Target, a nucleotidyltransferase from Bacillota: MVDCNRVAVLSLLAAQYGAKRVYLFGSFARGDMTDSSDIDLRIDKGSIKGFQLAGLLLDLEDSLGRPVDLVPTTSLDQRFLDSIHDDEVLLYEAS

Starting binder, a nanobody: DVQLVESGGGLVQPGGSLRLSCAASGFTFSNYNMGWFRQAPGKEREFIGAIESSASQAWYAISERGRFTISRDNSKNTLYLQMNSLRPEDTAVYYCAAVPEDGDMLTKPEIFDYWGQGTLVTVSS

Predicted starting complex, target first:
């Protein structure tokens, strides 16, 4: 589980870059992560331009202290979205 | 035909420096964001850094910050990687890669459309 301090940092970065929504999925969302698990995030880009995604990803990894798998929603097919639907957790939504 | 050709690889002693070049042809270079990756024997390709099509921003893997500098010269259709303070663990084949400027620029190899053949860098005493 991602703790409150990590969610706060993630939310500040998401807002700074202009994300619309960020979801946690995968082992961290289910609570079955290991010391080697990546943090899996699905992002609705909002106003983020494609070249800014590398910057956001690297800032998230730096702030969260572990590898992050940042996945734009537009890069996912419906089969994948259905597979994570029951487990994913909304972490950030722009107002 | 799109073509990316890396050059400048070779043998260098620990602590040394090396500058790699990536010559691009077959597309409008200034419309592409560019990245550098490397692959050590038995490992997956590893993101080093990327530079925006306008050269206004570059991003680096955290482990490489401070040692490597990415630049580009759009008038010469060339991407560069300056590597300083080289270590034996920097031994790898180095690749340049391209993605359109309006595409998502992430750190995974599969998001890049075009790849060079690679240039070998060996750091050994």
């Amino acid at each position: 589980m991602v703790d409150c301090n990590r969610v706060a940092v993630l939310s500040l970065l998401a807002a700074q870059y202009g994300a619309k929504r960020v979801y946690l999925f995968g082992s961290f969302a289910r609570g079955d992560m290991t010391d080697s698990s990546d943090i899996d995030l699905r992002i609705d880009k909002g106003s983020i331009k494609g070249f800014q995604l590398a910057g956001l990803l690297l800032d998230l990894e730096d702030s969260l202290g572990r590898p992050v798998d940042l996945v734009p929603t537009t890069s996912l097919d419906q089969r994948f979205l259905d597979s994570i639907h029951d487990d994913e957790v909304l972490l950030y939504e722009a107002s | 035909d799109v073509q990316l050709v890396e050059s400048g690889g070779g043998l260098v002693q620990p602590g040394g420096s090396l500058r790699l070049s990536c010559a691009a042809s077959g597309f409008t270079f200034s419309n592409y964001n560019m990245g550098w990756f490397r692959q050590a024997p038995g490992k997956e390709r590893e993101f080093i850094g990327a530079i925006e099509s306008s050269a206004s921003q570059a991003w680096y893997a955290i482990s490489e910050r401070g040692r490597f500098t990415i630049s580009r010269d759009n008038s010469k259709n060339t991407l560069y990687l300056q590597m300083n303070s080289l270590r034996p663990e920097d031994t790898a084949v180095y690749y340049c890669a391209a993605v359109p400027e309006d595409g998502d620029m992430l750190t995974k190899p599969e998001i890049f459309d075009y790849w060079g053949q690679g240039t070998l860098v060996t750091v050994s005493s």

The site centres on a helical stretch of the target, including Gly50, Phe51, Leu53, Ala54, Gly55, Leu57 and Leu58. Nearby are Lys45 in a loop and Asp69, Leu70 and Pro72 in a strand. The binder, numbered sequentially along its chain, meets this surface mainly through its CDR2 and CDR3 loops.

All structures and binding effects here are computed, not measured. Each round is compared with the reference, the best design so far.

Does L106R render the binder less effective at binding the target?

Result: Yes, it is predicted to be less effective. Leu106 in CDR3 rests against the target's Leu53 and Pro72, whereas the arginine variant cannot be placed reliably. A charge probably suits this nonpolar patch poorly.

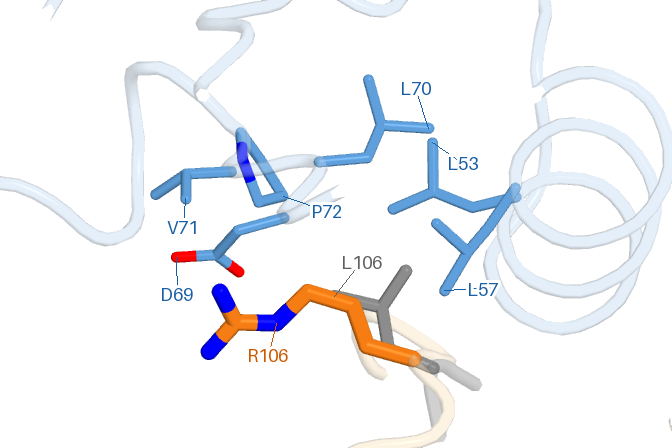
L106R near target Leu53, Leu57 and Pro72, with the old side chain gray, the new one orange and target residues blue. Each close-up shows one of several predicted models, with close polar atoms joined by dashes; a bond that most other predictions lack is treated as absent in the text.

Is binding lower or higher after N33D?

Result: Lower, by prediction. Asn33 in CDR1 only grazes the target's Phe51, and the variant has no dependable pose. A charge beside the ring may be unfavorable, but so light a contact explains little.

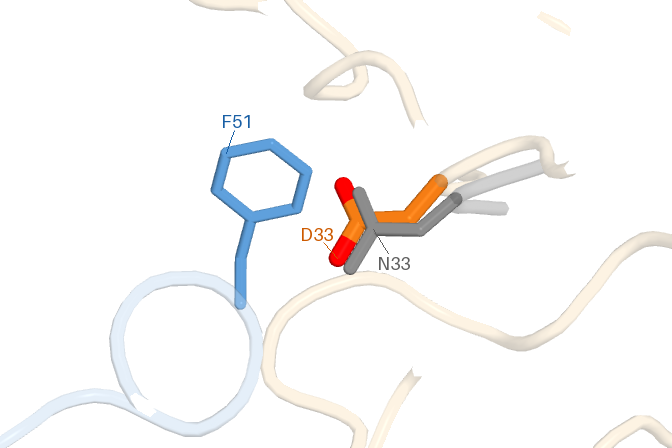
N33D beside target Phe51.

Are N33Q and D104R together likely to harm binding?

Result: Yes, the predicted harm is large. Asp104 in CDR3 forms a salt bridge with the target's Lys45 and touches Leu53, while binder Asn33 brushes Phe51. No reliable complex emerges for the variant. Arginine could repel Lys45, though the two substitutions cannot be separated.

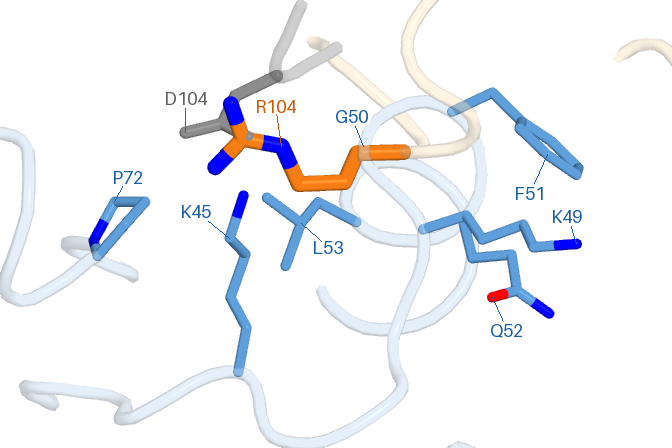
D104R laid onto the earlier design's pose, near target Lys45, Lys49 and Leu53.

Does D104I make the binder less effective?

Result: Yes, modelled binding is weaker. Isoleucine cannot replace aspartate's salt bridge to the target's Lys45, and the variant's placement is uncertain. A greasier side chain near target Leu53 apparently does not compensate.

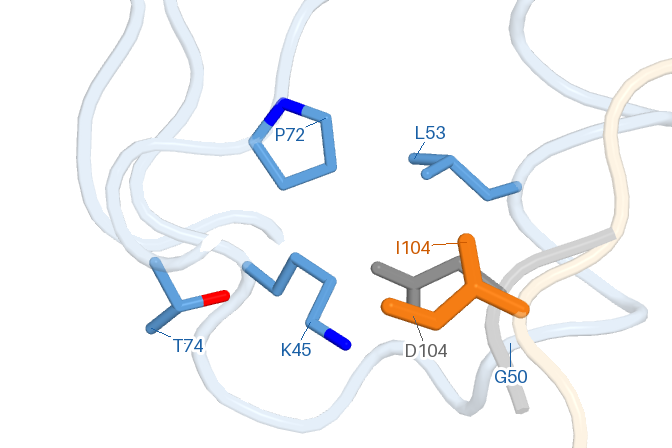
D104I near target Lys45, Leu53 and Pro72.

Is binding lower or higher after D104Y?

Result: Lower, as computed, with no trustworthy pose. Tyrosine can form hydrogen bonds, but it is bulky and neutral, so the missing charge opposite the target's Lys45 is again a plausible cause.

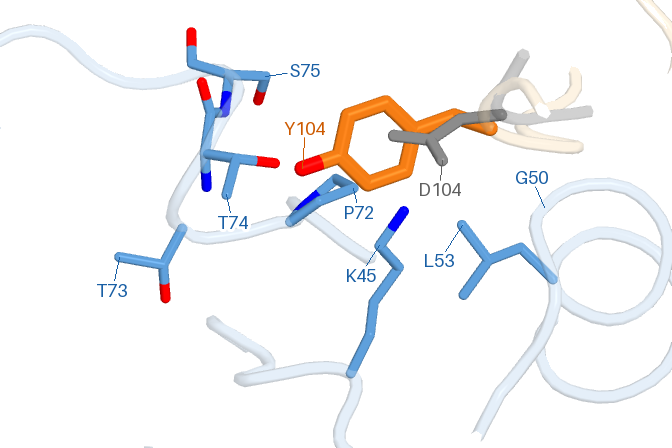
D104Y laid onto the earlier design's pose, near target Lys45, Leu53 and Pro72.

Is W59Y likely to be harmful to binding?

Result: No, it is predicted to be beneficial, and the variant becomes the reference. Trp59 in CDR2 lies against the target's Phe51, Gly55 and Leu58. Tyrosine keeps Phe51 and Gly55 but trades Leu58 for Gln52 and Ala54, while binder Asn33 settles against Phe51. This rearranged packing may explain the gain.

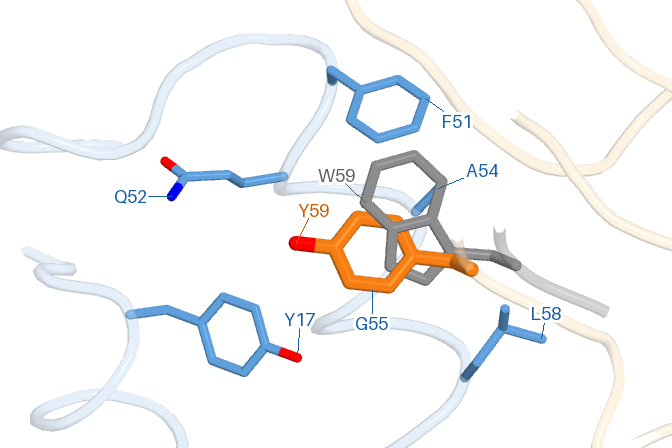
W59Y near target Phe51, Gln52, Ala54, Gly55 and Leu58.

Does D104W render the binder less effective?

Result: Yes, far less effective in the prediction. Aspartate pairs with the target's Lys45 and leans on Leu53; with tryptophan, no convincing arrangement is found. The large ring removes the charge and may also crowd the site.

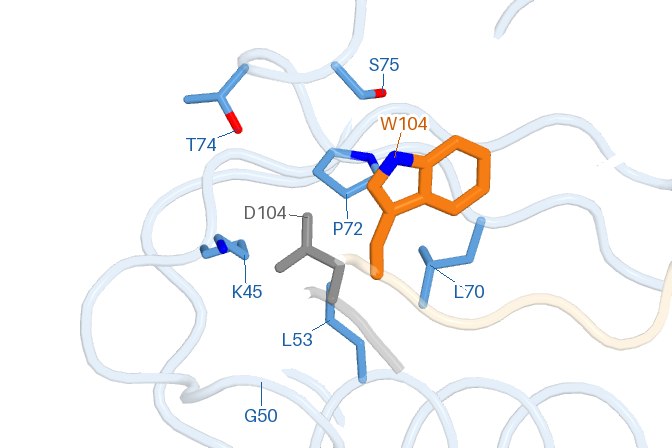
D104W near target Lys45, Leu53 and Pro72.

Is binding lower or higher after L106F?

Result: Predicted binding is much lower. In this reference, Leu106 only lightly touches the target's Leu53, Leu57 and Leu70, and the phenylalanine variant has no settled pose. Since both side chains are nonpolar, size and shape probably matter here too.

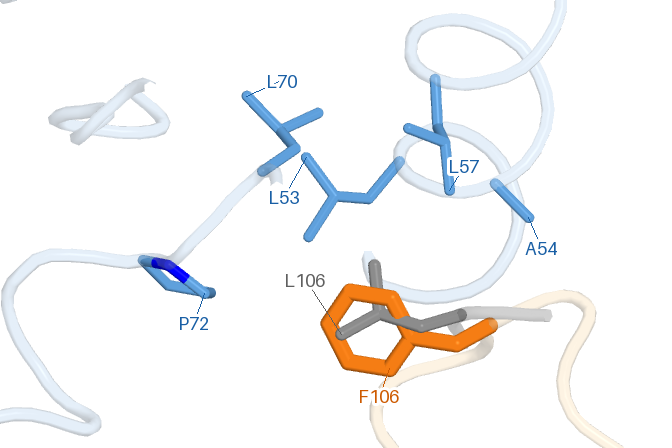
L106F near target Leu53, Leu57, Leu70 and Pro72.

Is G103K likely to harm binding?

Result: No, it is expected to help, and Lys103 is carried forward. Gly103 in CDR3 skims the target's Gly50 and Phe51. Lysine skims only Gly50, and binder Met105 loses its packing against target Ala54. These contacts do not explain the improvement.

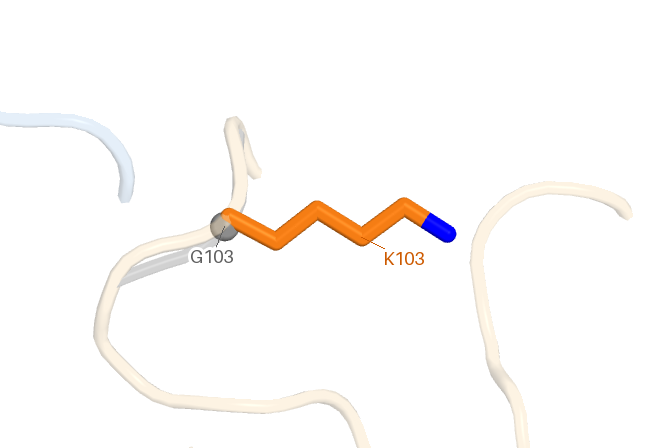
G103K, with no target residue close enough to be drawn.

Does E52H make the binder less effective?

Result: No, it is predicted to be about equally effective, so the reference keeps Glu52. Both side chains at this CDR2 position sit against the target's Phe51, suggesting that the contact does not require a negative charge.

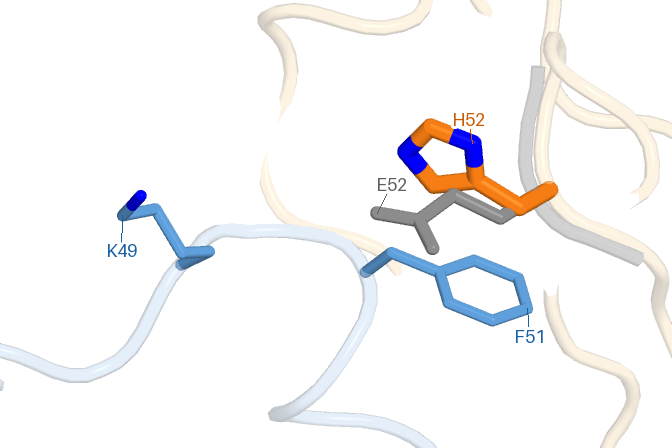
E52H near target Lys49 and Phe51.

Is binding lower or higher after Y59W with I111D?

Result: Higher, as modelled, and both substitutions enter the reference. The restored Trp59 keeps tyrosine's contacts with the target's Phe51, Ala54 and Gly55, gives up Gln52, reaches Tyr17 and Leu58, and hydrogen-bonds to the Phe51 backbone. Position 111 in CDR3 makes no lasting target contact as either residue.

Elsewhere, binder Gln57 gains a hydrogen bond to target Gln52, and binder Leu106 gains packing against Leu70 and Pro72. Binder Phe47 leaves target Leu58, and binder Arg65 loses a salt bridge to target Asp59. Neither substitution can take sole credit, particularly as tyrosine outperforms tryptophan in the earlier background.

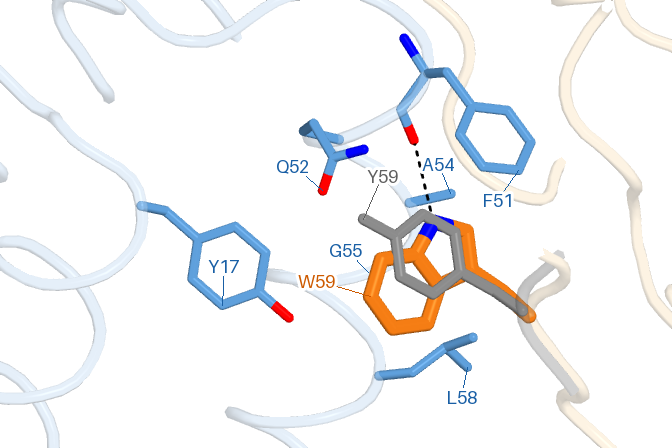
Y59W near target Tyr17, Phe51, Ala54, Gly55 and Leu58.

Are W59L and D104E together likely to be harmful?

Result: Yes, they are predicted to harm binding. Leu59 retains most of tryptophan's packing but loses the target's Tyr17 and the hydrogen bond to Phe51. Glu104 preserves the salt bridge to target Lys45 but leaves Leu53. Binder Met105 loses its backbone bond to Gly50 and binder Leu106 its contact with Pro72, although binder Arg65 gains a salt bridge to target Asp62. Either substitution could be responsible.

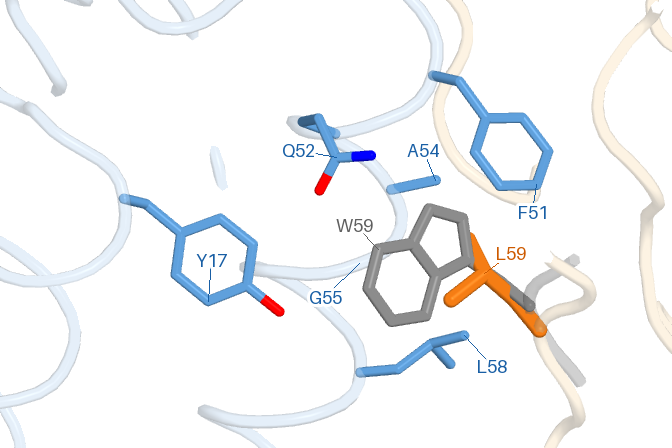
W59L near target Tyr17, Phe51 and Leu58.

Does E52S render the binder less effective?

Result: Yes, computed binding falls. Serine, like glutamate, touches the target's Phe51, so the contacts offer no clear cause. Its short side chain may cover less of the ring.

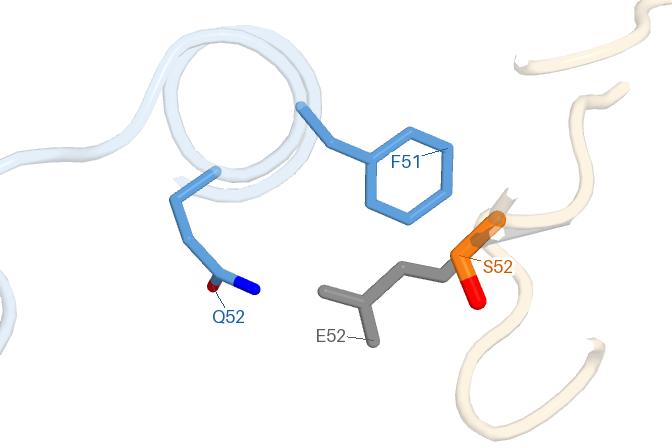
E52S near target Phe51 and Gln52.

Is binding lower or higher after A50G?

Result: Far lower, by prediction. Ala50 in CDR2 just reaches the target's Phe51, while glycine holds no consistent contact. The hydrogen bonds from binder Gln57 to target Gln52 and from binder Trp59 to the Phe51 backbone also disappear. Alanine may support its neighbours in a way that flexible glycine cannot.

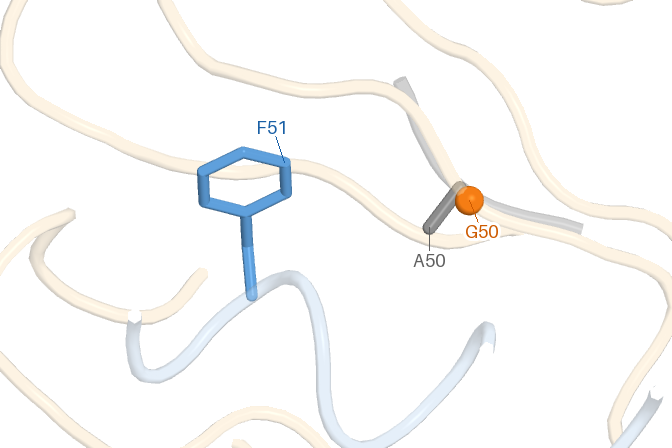
A50G beside target Phe51.

Are D104E and L106I together likely to harm binding?

Result: Yes, a large loss is predicted. Asp104 engages the target's Lys45 and Leu53, and binder Leu106 nestles among Leu53, Leu57, Leu70 and Pro72. The variant cannot be positioned with confidence. Charge and nonpolar character are conserved, which points to side-chain length or branching, but neither substitution is tested alone.

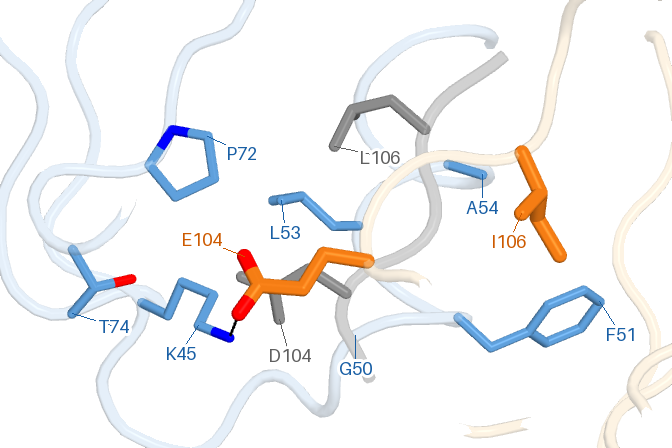
D104E and L106I near target Lys45, Leu53 and Pro72.

Does M105F make the binder less effective?

Result: Yes, it is expected to be much less effective. Met105 in CDR3 lies against the target's Phe51 and makes backbone-to-backbone hydrogen bonds with Gly50 and Ala54. Phenylalanine touches these residues without the bonds. Binder Trp59 also loses its bond to Phe51 and its packing against Tyr17 and Ala54. The rigid ring probably displaces the loop, and a new hydrogen bond from binder Asp104 to the Gly50 backbone appears insufficient.

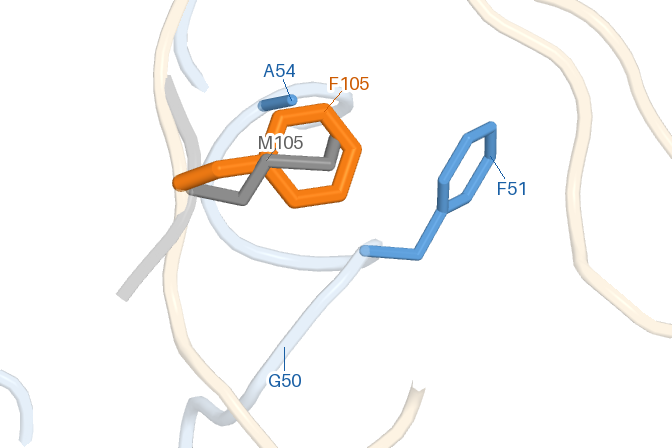
M105F near target Gly50, Phe51 and Ala54.

Is binding lower or higher after E52N?

Result: Lower, as computed. Asparagine keeps glutamate's contact with the target's Phe51, leaving the cause unclear. With histidine tolerated and the smaller serine and asparagine disfavored, reach may matter more than charge.

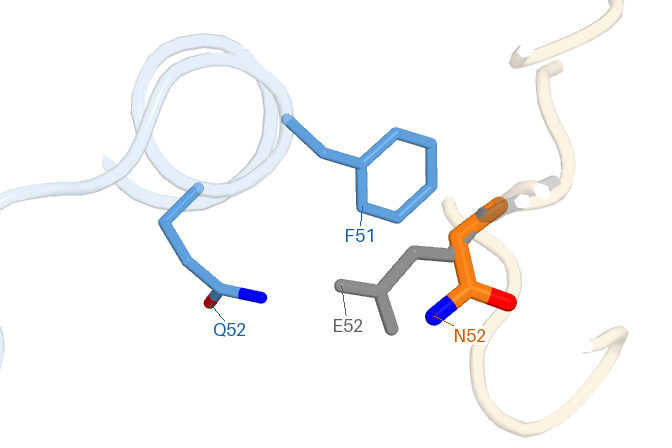
E52N near target Phe51 and Gln52.

The best design overall comes from the round combining Y59W and I111D. With tryptophan back at position 59, it differs from the start only by G103K and I111D. Its modelled interface is confident and its predicted binding far better than the start's, although direct contacts at those two positions do not explain why.

Its sequence: DVQLVESGGGLVQPGGSLRLSCAASGFTFSNYNMGWFRQAPGKEREFIGAIESSASQAWYAISERGRFTISRDNSKNTLYLQMNSLRPEDTAVYYCAAVPEDKDMLTKPEDFDYWGQGTLVTVSS

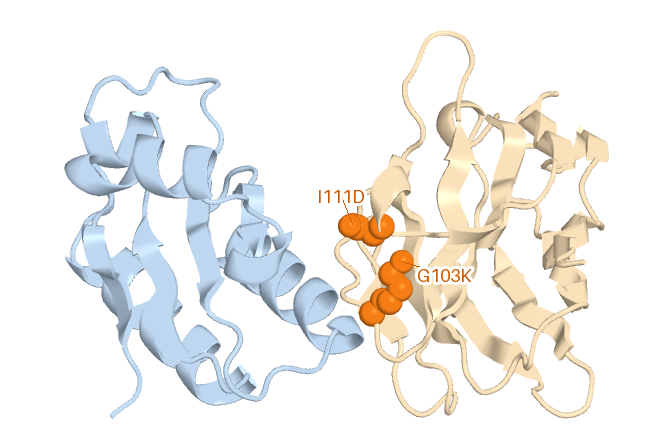
The whole final complex, with the target pale blue, the binder pale orange and side chains that differ from the start as orange spheres.

What does this target want from a binder?

The predictions favor surrounding the target's Phe51 with the binder's Asn33, Glu52, Gln57, Trp59 and Met105. Position 59 suits an aromatic residue, with tyrosine and tryptophan each appearing in an improved design. Position 52 accepts glutamate or histidine, and position 50 prefers alanine to glycine.

In CDR3, they favor aspartate at 104 opposite the target's Lys45, methionine at 105 with its backbone bonded to the helix, and leucine at 106 in the nonpolar patch. Binder Thr107 against target Leu57 and Leu58, and binder Lys108 paired with target Asp69, complete the interface, though neither is varied. Lys103 and Asp111 accompany the best predicted binding.

The predictions argue against losing the negative charge at binder position 104, placing phenylalanine at 105 or 106, introducing arginine at 106 or aspartate at 33, and shrinking the side chains at 50 or 52.